# Stepwise editing of a minibinder against Cystatin-11

Target, Cystatin-11: AMARPRQAPQLLLAILVALVAIAYQEKKKTFISVQEVPASEAFVVTTLKYVTREFNQESDDKYNFRIVRVLKVKRLVTDHMEYHVNFEMRRTTCRRLEANNCSFQEGELYKQIECFYSVFVVPWFEKYKILRKNCTNG

Starting minibinder: SEKEKIKEEIRRLRIKIGYITDAINIYIPLLRKAKKNNSSKAEYIERVIEKPERERAELVEELIRKIQELEQ

The predicted pose of the binder on its target:
């Protein structure tokens, strides 16, 4: 037979409280949205400009790299935005600190790389933070 | 000049307001979907939107003040 009434309400309440607590914890960790978005999406252009600048500033290469192709963009939404961007870059004819509009290197100086960046984004405070990155020689 | 500094501040304010508006516009369809589905996410998204909406309103007020300063 079932436990009689003096303990059953307390156990049920404890189970309900535990279930609610677990649901709150999982809800706090859950993204509002994770979806693939086009490269024309708001903030993607500014994010790609930011990562390109950061790559070139950290590089020890003589020449700047520029994005040639955006392969994939994912937007991860919580109380902020995160972007996961996959793209290809090529070495250009511009030396470091030169203006944009540089031609791509061909021949002996040709180089293409494929990169992934995960970026925390709050553009109206001009706040970008690279969370993770990986580039491989292509 | 002083007028050129005010014009630059106005330009920066418009950019910030545009970015906040773009961010709010990302949340709005997510909120509508959560409400349509009777999801508990709806209340969370409403709270998340409150801060950028307030910040935008404050920036719009500042923009109006700067435009008025330029006219003097």
């Amino acid at each position: 037979a079932m436990a009689r009434p003096r303990q059953a309400p307390q156990l049920l309440l404890a189970i309900l409280v535990a279930l609610v607590a677990i649901a709150y914890q999982e809800k706090k960790k859950t993204f509002i949205s994770v979806q693939e978005v086009p490269a024309s999406e708001a903030f993607v252009v500014t994010t790609l400009k930011y990562v390109t600048r950061e790559f070139n500033q950290e590089s020890d290469d003589k020449y700047n790299f520029r994005i040639v192709r955006v392969l994939k963009v994912k937007r991860l939404v919580t109380d902020h935005m995160e972007y996961h961007v996959n793209f290809e870059m090529r070495r250009t004819t511009c030396r470091r600190l030169e203006a944009n509009n540089c031609s791509f290197q061909e021949g002996e100086l040709y180089k293409q790389i494929e990169c992934f960046y995960s970026v925390f984004v709050v553009p109206w405070f001009e706040k970008y933070k690279i969370l993770r990155k990986n580039c491989t020689n292509g | 000049s002083e007028k050129e500094k005010i014009k630059e501040e106005i330009r920066r304010l418009r950019i910030k307001i545009g970015y906040i508006t773009d961010a709010i516009n990302i949340y709005i369809p997510l909120l509508r979907k959560a409400k349509k589905n009777n999801s508990s996410k709806a209340e969370y998204i409403e709270r998340v939107i409150e801060k950028p909406e307030r910040e935008r309103a404050e920036l719009v007020e500042e923009l109006i003040r700067k435009i008025q300063e330029l006219e003097q």

All structures, and all judgments of whether an edit strengthens, weakens or preserves binding, are computed rather than measured.

## Round 1

The binder receives p.Tyr27Phe/p.Lys41Glu/p.Glu55Asp. Tyr27, in helix 1, contacts target Ile32, Val77 and Met81 and hydrogen-bonds to the Thr78 backbone. In helix 2, Lys41 grazes target Thr30, Phe31 and Ile32, while Glu55 hydrogen-bonds to target Trp124 and lies against Phe125.

Predicted binding is reduced, and the starting design remains the incumbent. Phe27 retains only target Val77, Asp55 retains only Phe125, and Glu41 makes no lasting contact. Removing the hydroxyl and shortening the acid both cost hydrogen bonds, which plausibly explains the decline, although the edits cannot be separated.

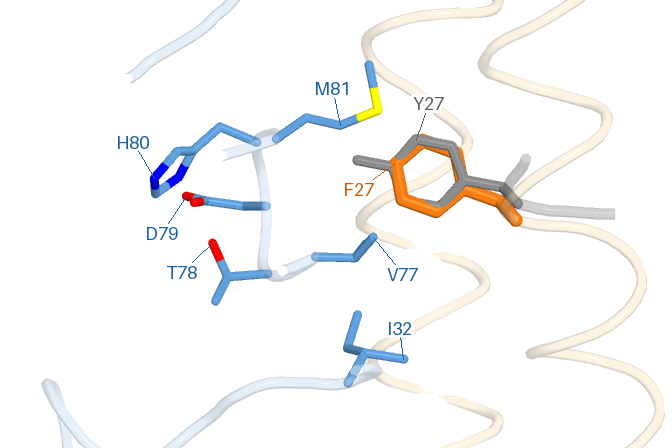
Binder p.Tyr27Phe (old side chain gray, new orange) with target Ile32, Val77, Thr78 and Met81 (blue). The close-ups each come from a single predicted structure, whose polar contacts are dashed; a bond that most other predictions lack is treated as absent in the text.

## Round 2

The edit p.Val48Ile enlarges a helix 2 residue that rests against target Asp79.

Predicted binding is essentially unchanged, and the edit is dropped. Ile48 meets the same aspartate, and binder Pro52 now touches target Trp124. The extra carbon probably has little to gain beside a charged partner.

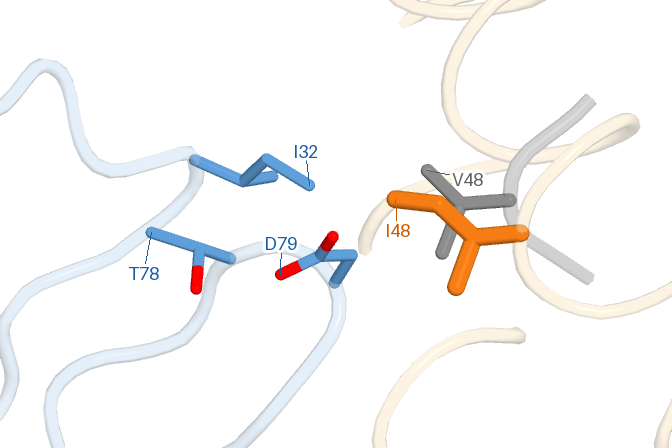
Binder p.Val48Ile with target Ile32, Thr78 and Asp79.

## Round 3

This round combines p.Tyr19His/p.Leu30Met/p.Val48Arg. In helix 1, Tyr19 contacts target Phe43, Pro123 and Trp124, and Leu30 contacts target Ile32, Ser33 and Val77. Val48 adjoins target Asp79.

The variant ranks far worse and is discarded. No reliable bound arrangement emerges, so its contacts cannot be read. A smaller, more polar histidine may suit the aromatic patch poorly, but the flexible methionine or bulky arginine could also contribute.

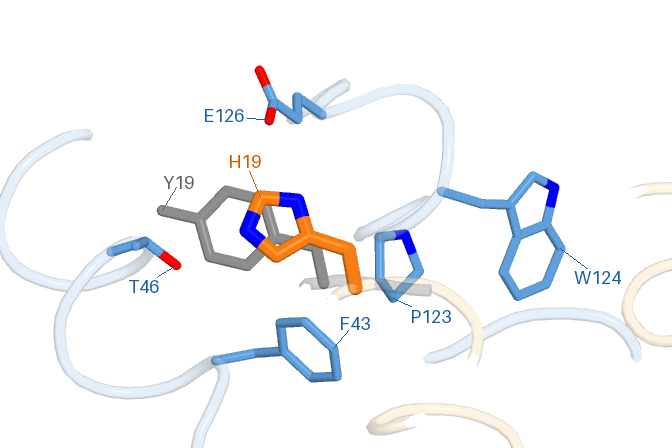
Binder p.Tyr19His with target Phe43, Thr46, Pro123 and Trp124.

## Round 4

In a binder loop, p.Asn38Gly removes a side chain with no persistent target contact.

The design ranks about the same, so Asn38 stays. Glycine does not engage the target either, and any added loop flexibility appears unimportant.

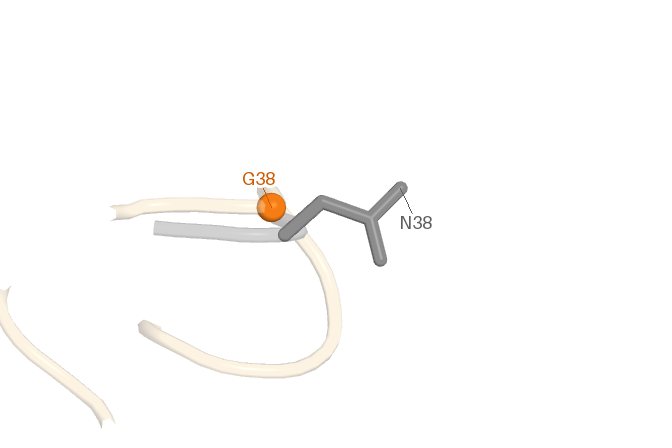
Binder p.Asn38Gly, with no target residue near enough to show.

## Round 5

The pair p.Asn25Lys/p.Leu59Phe alters helix 1 and helix 2, respectively. Neither original residue touches the target consistently.

Predicted binding is improved, and both edits enter the incumbent. Lys25 stays out of contact, whereas Phe59 reaches target Phe125, and binder Lys16 now lies against target Trp124. The larger aromatic ring probably spans a gap that leucine cannot, though this round alone does not isolate it.

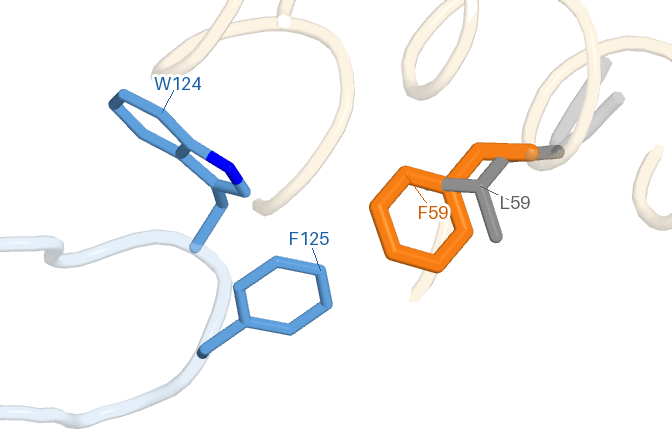
Binder p.Leu59Phe with target Trp124 and Phe125.

## Round 6

The edit p.Thr21Ile replaces a polar helix 1 residue that has no regular partner on the target.

No appreciable change in binding is predicted, and the incumbent stands. Ile21 also lacks a partner, so its added hydrophobic surface presumably goes unused.

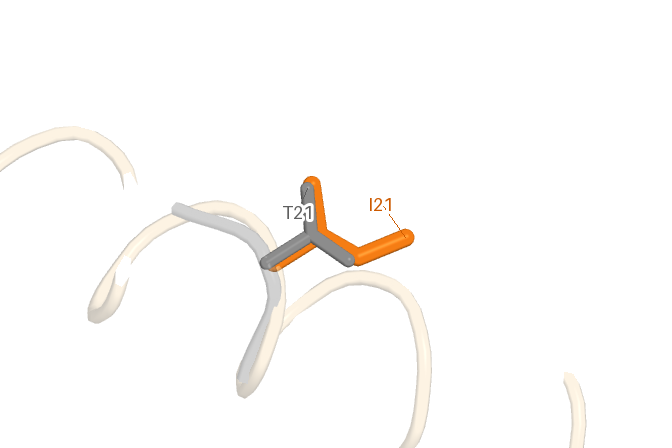
Binder p.Thr21Ile, with no target residue within drawing range.

## Round 7

The reversion p.Phe59Leu removes the helix 2 ring that contacts target Phe125, leaving binder Lys25 in place.

The edit is expected to hurt binding, so Phe59 is kept. Leu59 loses touch with the target, and a contact gained between binder Tyr27 and target Ile32 does not compensate. This isolates the benefit of Phe59 and suggests that aromatic packing drives the gain in round 5.

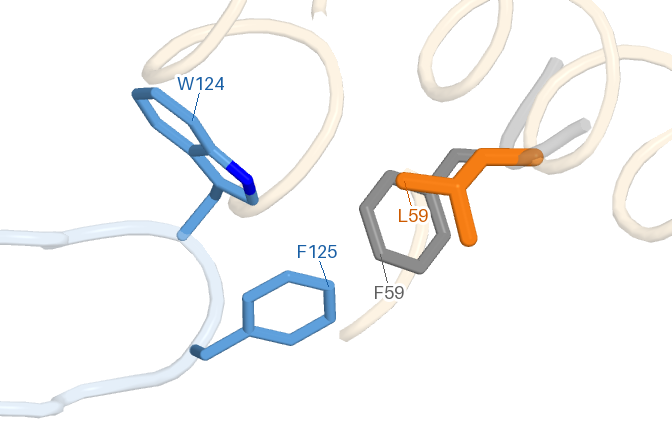
Binder p.Phe59Leu with target Trp124 and Phe125.

## Round 8

Early in helix 1, p.Lys7Ile removes a charge from a position without sustained target contact.

The variant ranks roughly level with the incumbent and is not adopted. Ile7 likewise stays clear of the target, probably too far away for its chemistry to matter.

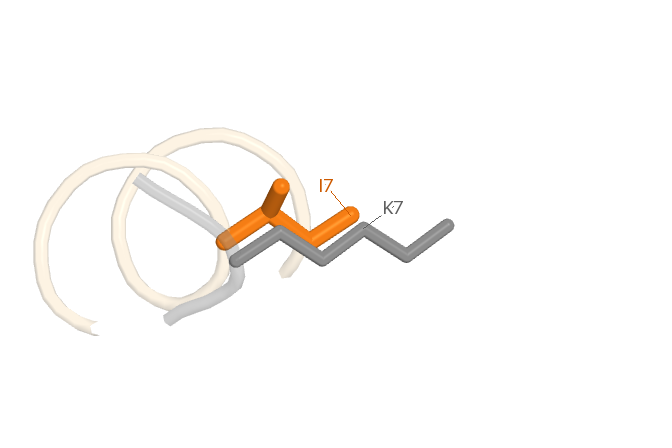
Binder p.Lys7Ile, with no target residue close enough to appear.

## Round 9

The edit p.Pro52Lys replaces a proline within helix 2 that makes no stable contact in the incumbent.

This is predicted to boost binding, and Lys52 is carried forward. The lysine hydrogen-bonds to the backbone of target Asp79 and lies along Trp124, while binder Tyr27 gains packing against target Thr78. A long aliphatic chain ending in an amine suits a site offering both a ring and backbone oxygen. Removing proline may also regularize the helix.

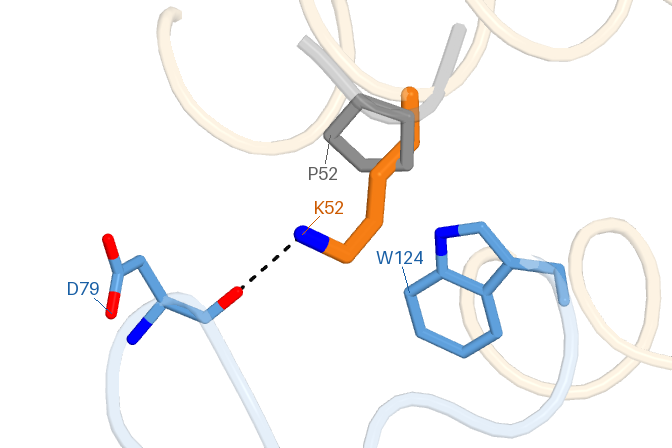
Binder p.Pro52Lys with target Asp79 and Trp124.

## Round 10

Next comes p.Asp22Glu/p.Tyr27Phe/p.Phe59Leu. Asp22, in helix 1, touches target Phe43. Tyr27 contacts target Val77, Thr78 and Met81 and hydrogen-bonds to the backbone of Thr78, Asp79 and His80. Phe59 sits against target Trp124 and Phe125.

The combination ranks worse and is set aside. Glu22 still meets target Phe43, and Phe27 still packs but forms no hydrogen bonds. Leu59 disengages, and binder Glu55 loses its bond to target Trp124. Leu59 is already unfavorable alone, so the missing hydroxyl is a plausible but unproven further cost.

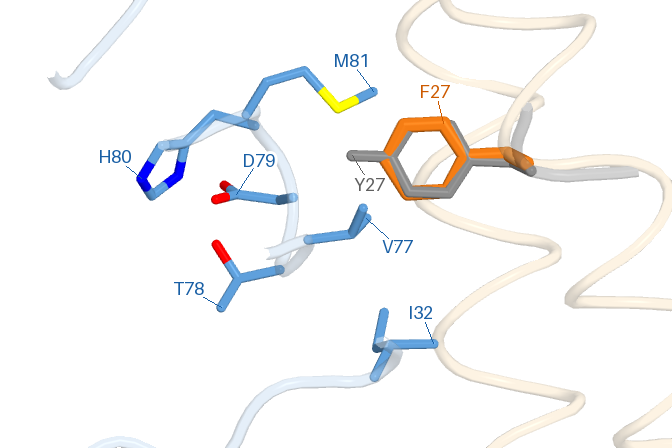
Binder p.Tyr27Phe with target Val77, Thr78, Asp79, His80 and Met81.

## Round 11

Both edits in p.Lys16Arg/p.Leu30Val fall in helix 1. Lys16 contacts target Trp124 and Glu126, and Leu30 covers target Ile32, Ser33 and Val77.

The pair is predicted to diminish binding, and neither edit is kept. Arg16 still contacts target Trp124, adding a hydrogen bond to its backbone and a salt bridge with Glu126. Val30, however, reaches only target Ser33. The lost hydrophobic packing may outweigh the new polar interactions, which must compete with water.

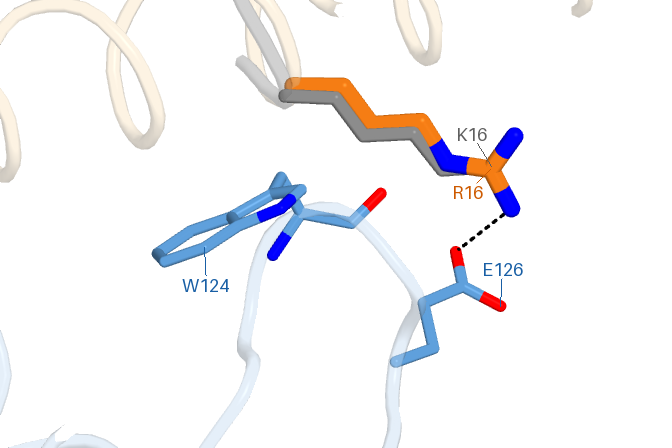
Binder p.Lys16Arg with target Trp124 and Glu126.

## Round 12

In helix 2, p.Tyr44Lys replaces a ring that leans on target Ile32.

Predicted binding is about unchanged, and the incumbent keeps Tyr44. Lys44 finds no steady partner, and binder Tyr27 loses its packing against target Thr78. The ring's contact with Ile32 therefore seems dispensable.

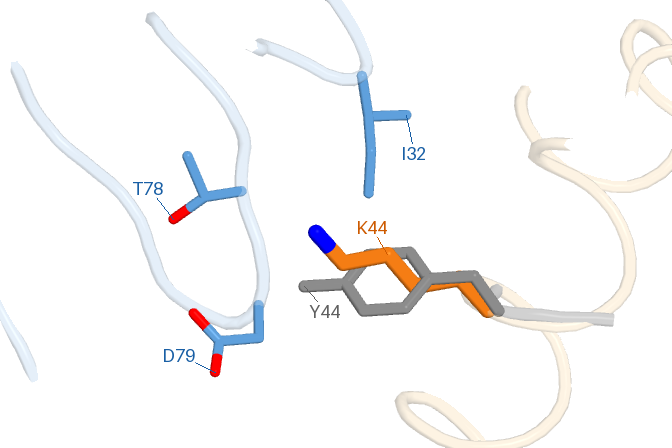
Binder p.Tyr44Lys with target Ile32, Thr78 and Asp79.

## Round 13

The edits p.Tyr19Trp/p.Ile26Phe enlarge two helix 1 residues. Tyr19 contacts target Phe43, Thr46, Pro123 and Trp124, and Ile26 sits among target Phe43, Arg75 and Met81.

The variant ranks worse, leaving the incumbent in place. Both new rings keep those partners, and Phe26 adds target Glu41. However, binder Asp22 loses target Phe43, and binder Tyr27 loses its bond to the target Asp79 backbone. Extra bulk at either position may displace these neighbors.

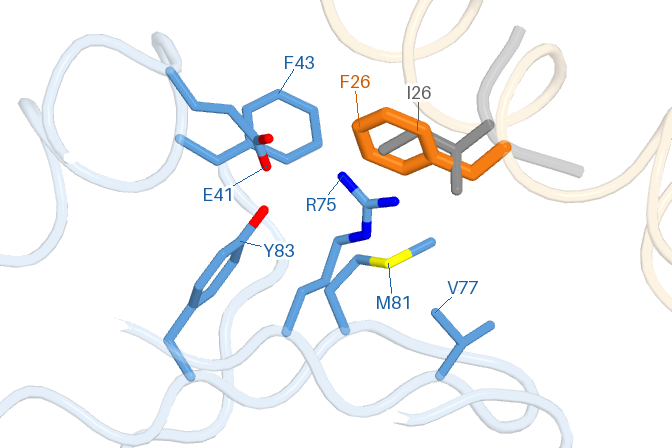
Binder p.Ile26Phe with target Glu41, Phe43, Arg75 and Met81.

## Round 14

This round applies p.Ile26Tyr/p.Tyr27Phe/p.Tyr44Glu. Ile26 contacts target Phe43, Arg75 and Met81, Tyr27 bonds to the target backbone from Thr78 to His80, and Tyr44 touches target Ile32.

Predicted binding is sharply reduced, and the edits are rejected. The complex is too uncertain for contacts to be assigned. Crowding at position 26, loss of the Tyr27 hydroxyl and a new acid near target Asp79 are all possible causes.

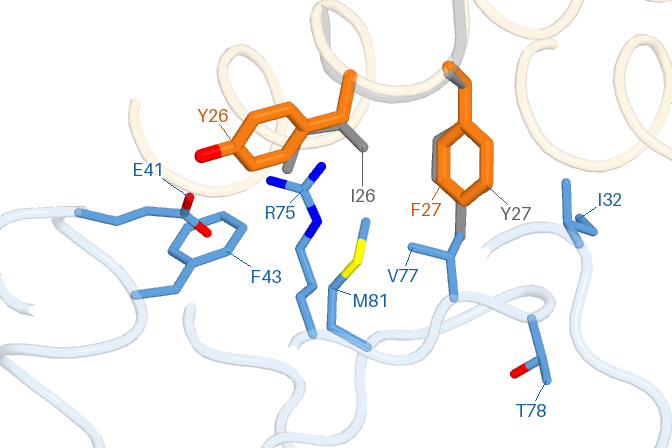
Binder p.Ile26Tyr/p.Tyr27Phe, overlaid on the earlier design's pose, with target Phe43, Arg75, Val77, Thr78 and Met81.

## Round 15

The binder receives p.Ile20Val/p.Lys41Leu/p.Tyr44Phe. Ile20, in helix 1, contacts target Trp124. In helix 2, Lys41 brushes target Phe31 and Ile32, and Tyr44 rests on that same isoleucine.

The set is expected to help binding and joins the incumbent. Val20 keeps target Trp124, Leu41 has no lasting contact, and Phe44 shifts to target Asp79. Slightly smaller side chains at positions 20 and 44 may let the helices settle better, but the contacts do not clearly explain the gain or single out an edit.

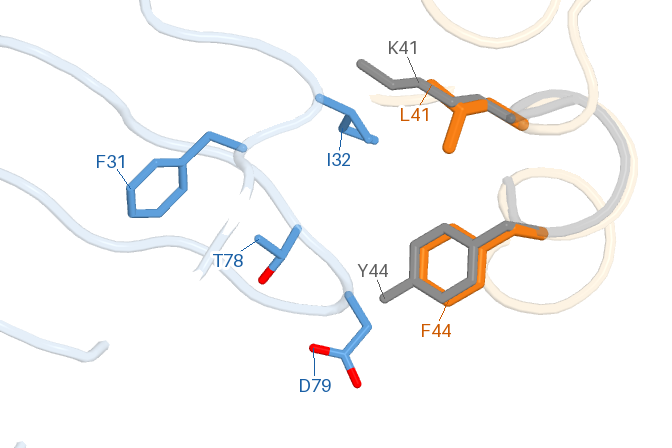
Binder p.Lys41Leu/p.Tyr44Phe with target Phe31, Ile32, Thr78 and Asp79.

## Round 16

The pair p.Val20Trp/p.Glu55Gln changes neighbors of target Trp124. Val20 lies against it, while Glu55 hydrogen-bonds to it and contacts target Phe125.

A large loss of binding is predicted, and the incumbent stands. Trp20 contacts both target rings, but Gln55 loses the hydrogen bond and only skims Phe125. Binder Lys16, Tyr19 and Phe44 lose target Trp124, Thr46 and Asp79, respectively, although binder Tyr27 gains packing against Asp79. The bulky indole may wedge the surfaces apart, and glutamine may be a poorer hydrogen-bond acceptor.

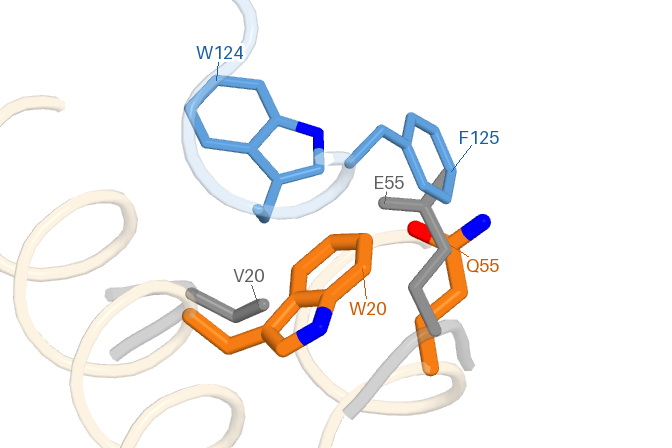
Binder p.Val20Trp/p.Glu55Gln with target Trp124 and Phe125.

## Round 17

The edits are p.Tyr19Gly/p.Phe44Tyr. Tyr19 spans target Phe43, Thr46, Pro123 and Trp124, and Phe44 adjoins target Asp79.

The design ranks far worse and is dropped. Gly19 makes only glancing contact with target Phe43 and Trp124, while Tyr44 returns to target Ile32. Losing the ring at position 19 is the likelier cause, since glycine leaves a gap and tends to weaken helices, although the reversion may contribute.

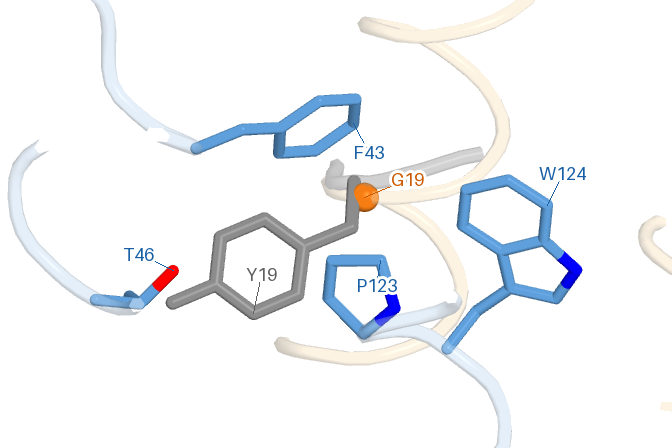
Binder p.Tyr19Gly with target Phe43, Thr46, Pro123 and Trp124.

## Round 18

The single edit p.Ile26Trp replaces the helix 1 residue lodged among target Phe43, Arg75 and Met81.

Predicted binding is greatly reduced, so Ile26 stays. The variant has no dependable placement on the target. Tryptophan is probably too large for this site, consistent with the poorer ranking of the combinations containing Phe26 or Tyr26.

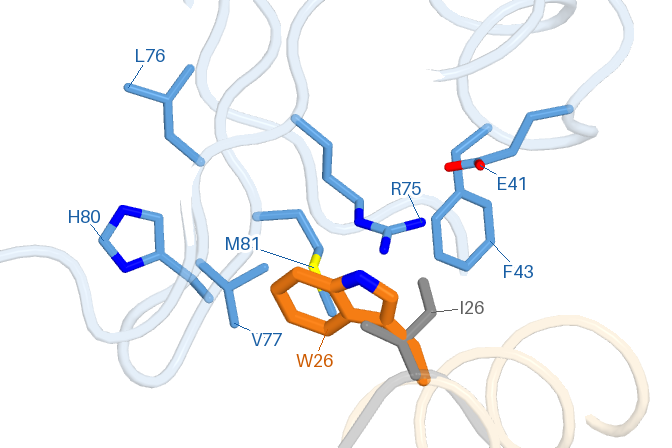
Binder p.Ile26Trp, overlaid on the earlier design's pose, with target Glu41, Phe43, Arg75, Val77 and Met81.

## Final design and target preferences

The best design is the incumbent from round 15, which carries p.Ile20Val/p.Asn25Lys/p.Lys41Leu/p.Tyr44Phe/p.Pro52Lys/p.Leu59Phe. It ranks far better than the start, and its interface is predicted with confidence.

Final sequence: SEKEKIKEEIRRLRIKIGYVTDAIKIYIPLLRKAKKNNSSLAEFIERVIEKKERERAEFVEELIRKIQELEQ

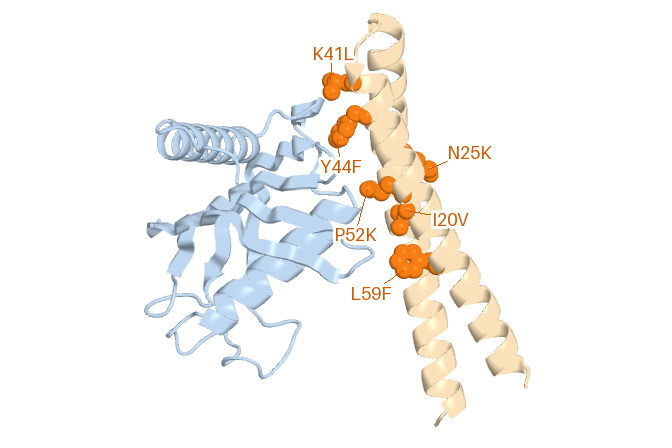
The final complex, with the target pale blue, the binder pale orange and side chains that differ from the start as orange spheres.

The predictions favor a binder that closely covers the target's aromatic Phe43, Trp124 and Phe125. Helix 1 does this with tyrosine at 19, compact aliphatic residues at 20 and 26, and the unedited Ala23. Helix 2 supplies lysine rather than proline at 52, a hydrogen-bonding glutamate at 55 and an aromatic ring at 59. Of the retained edits, only Lys52 and Phe59 have individually isolated benefits. In the final model, Lys52 keeps its packing against target Trp124 but not its backbone hydrogen bond.

Elsewhere, the favored designs keep Tyr27, whose hydroxyl can bond to the target backbone from Thr78 to His80, and Leu30, which is long enough to reach target Ile32 and Val77. Both preferences are inferred from combined edits. The single edits tried at binder positions 7, 21, 38, 44 and 48 make little difference. The predictions disfavor variants that put large rings at 20 or 26, remove the ring at 19 or 59, shorten residue 30, or give up the hydrogen bonds at 27 and 55.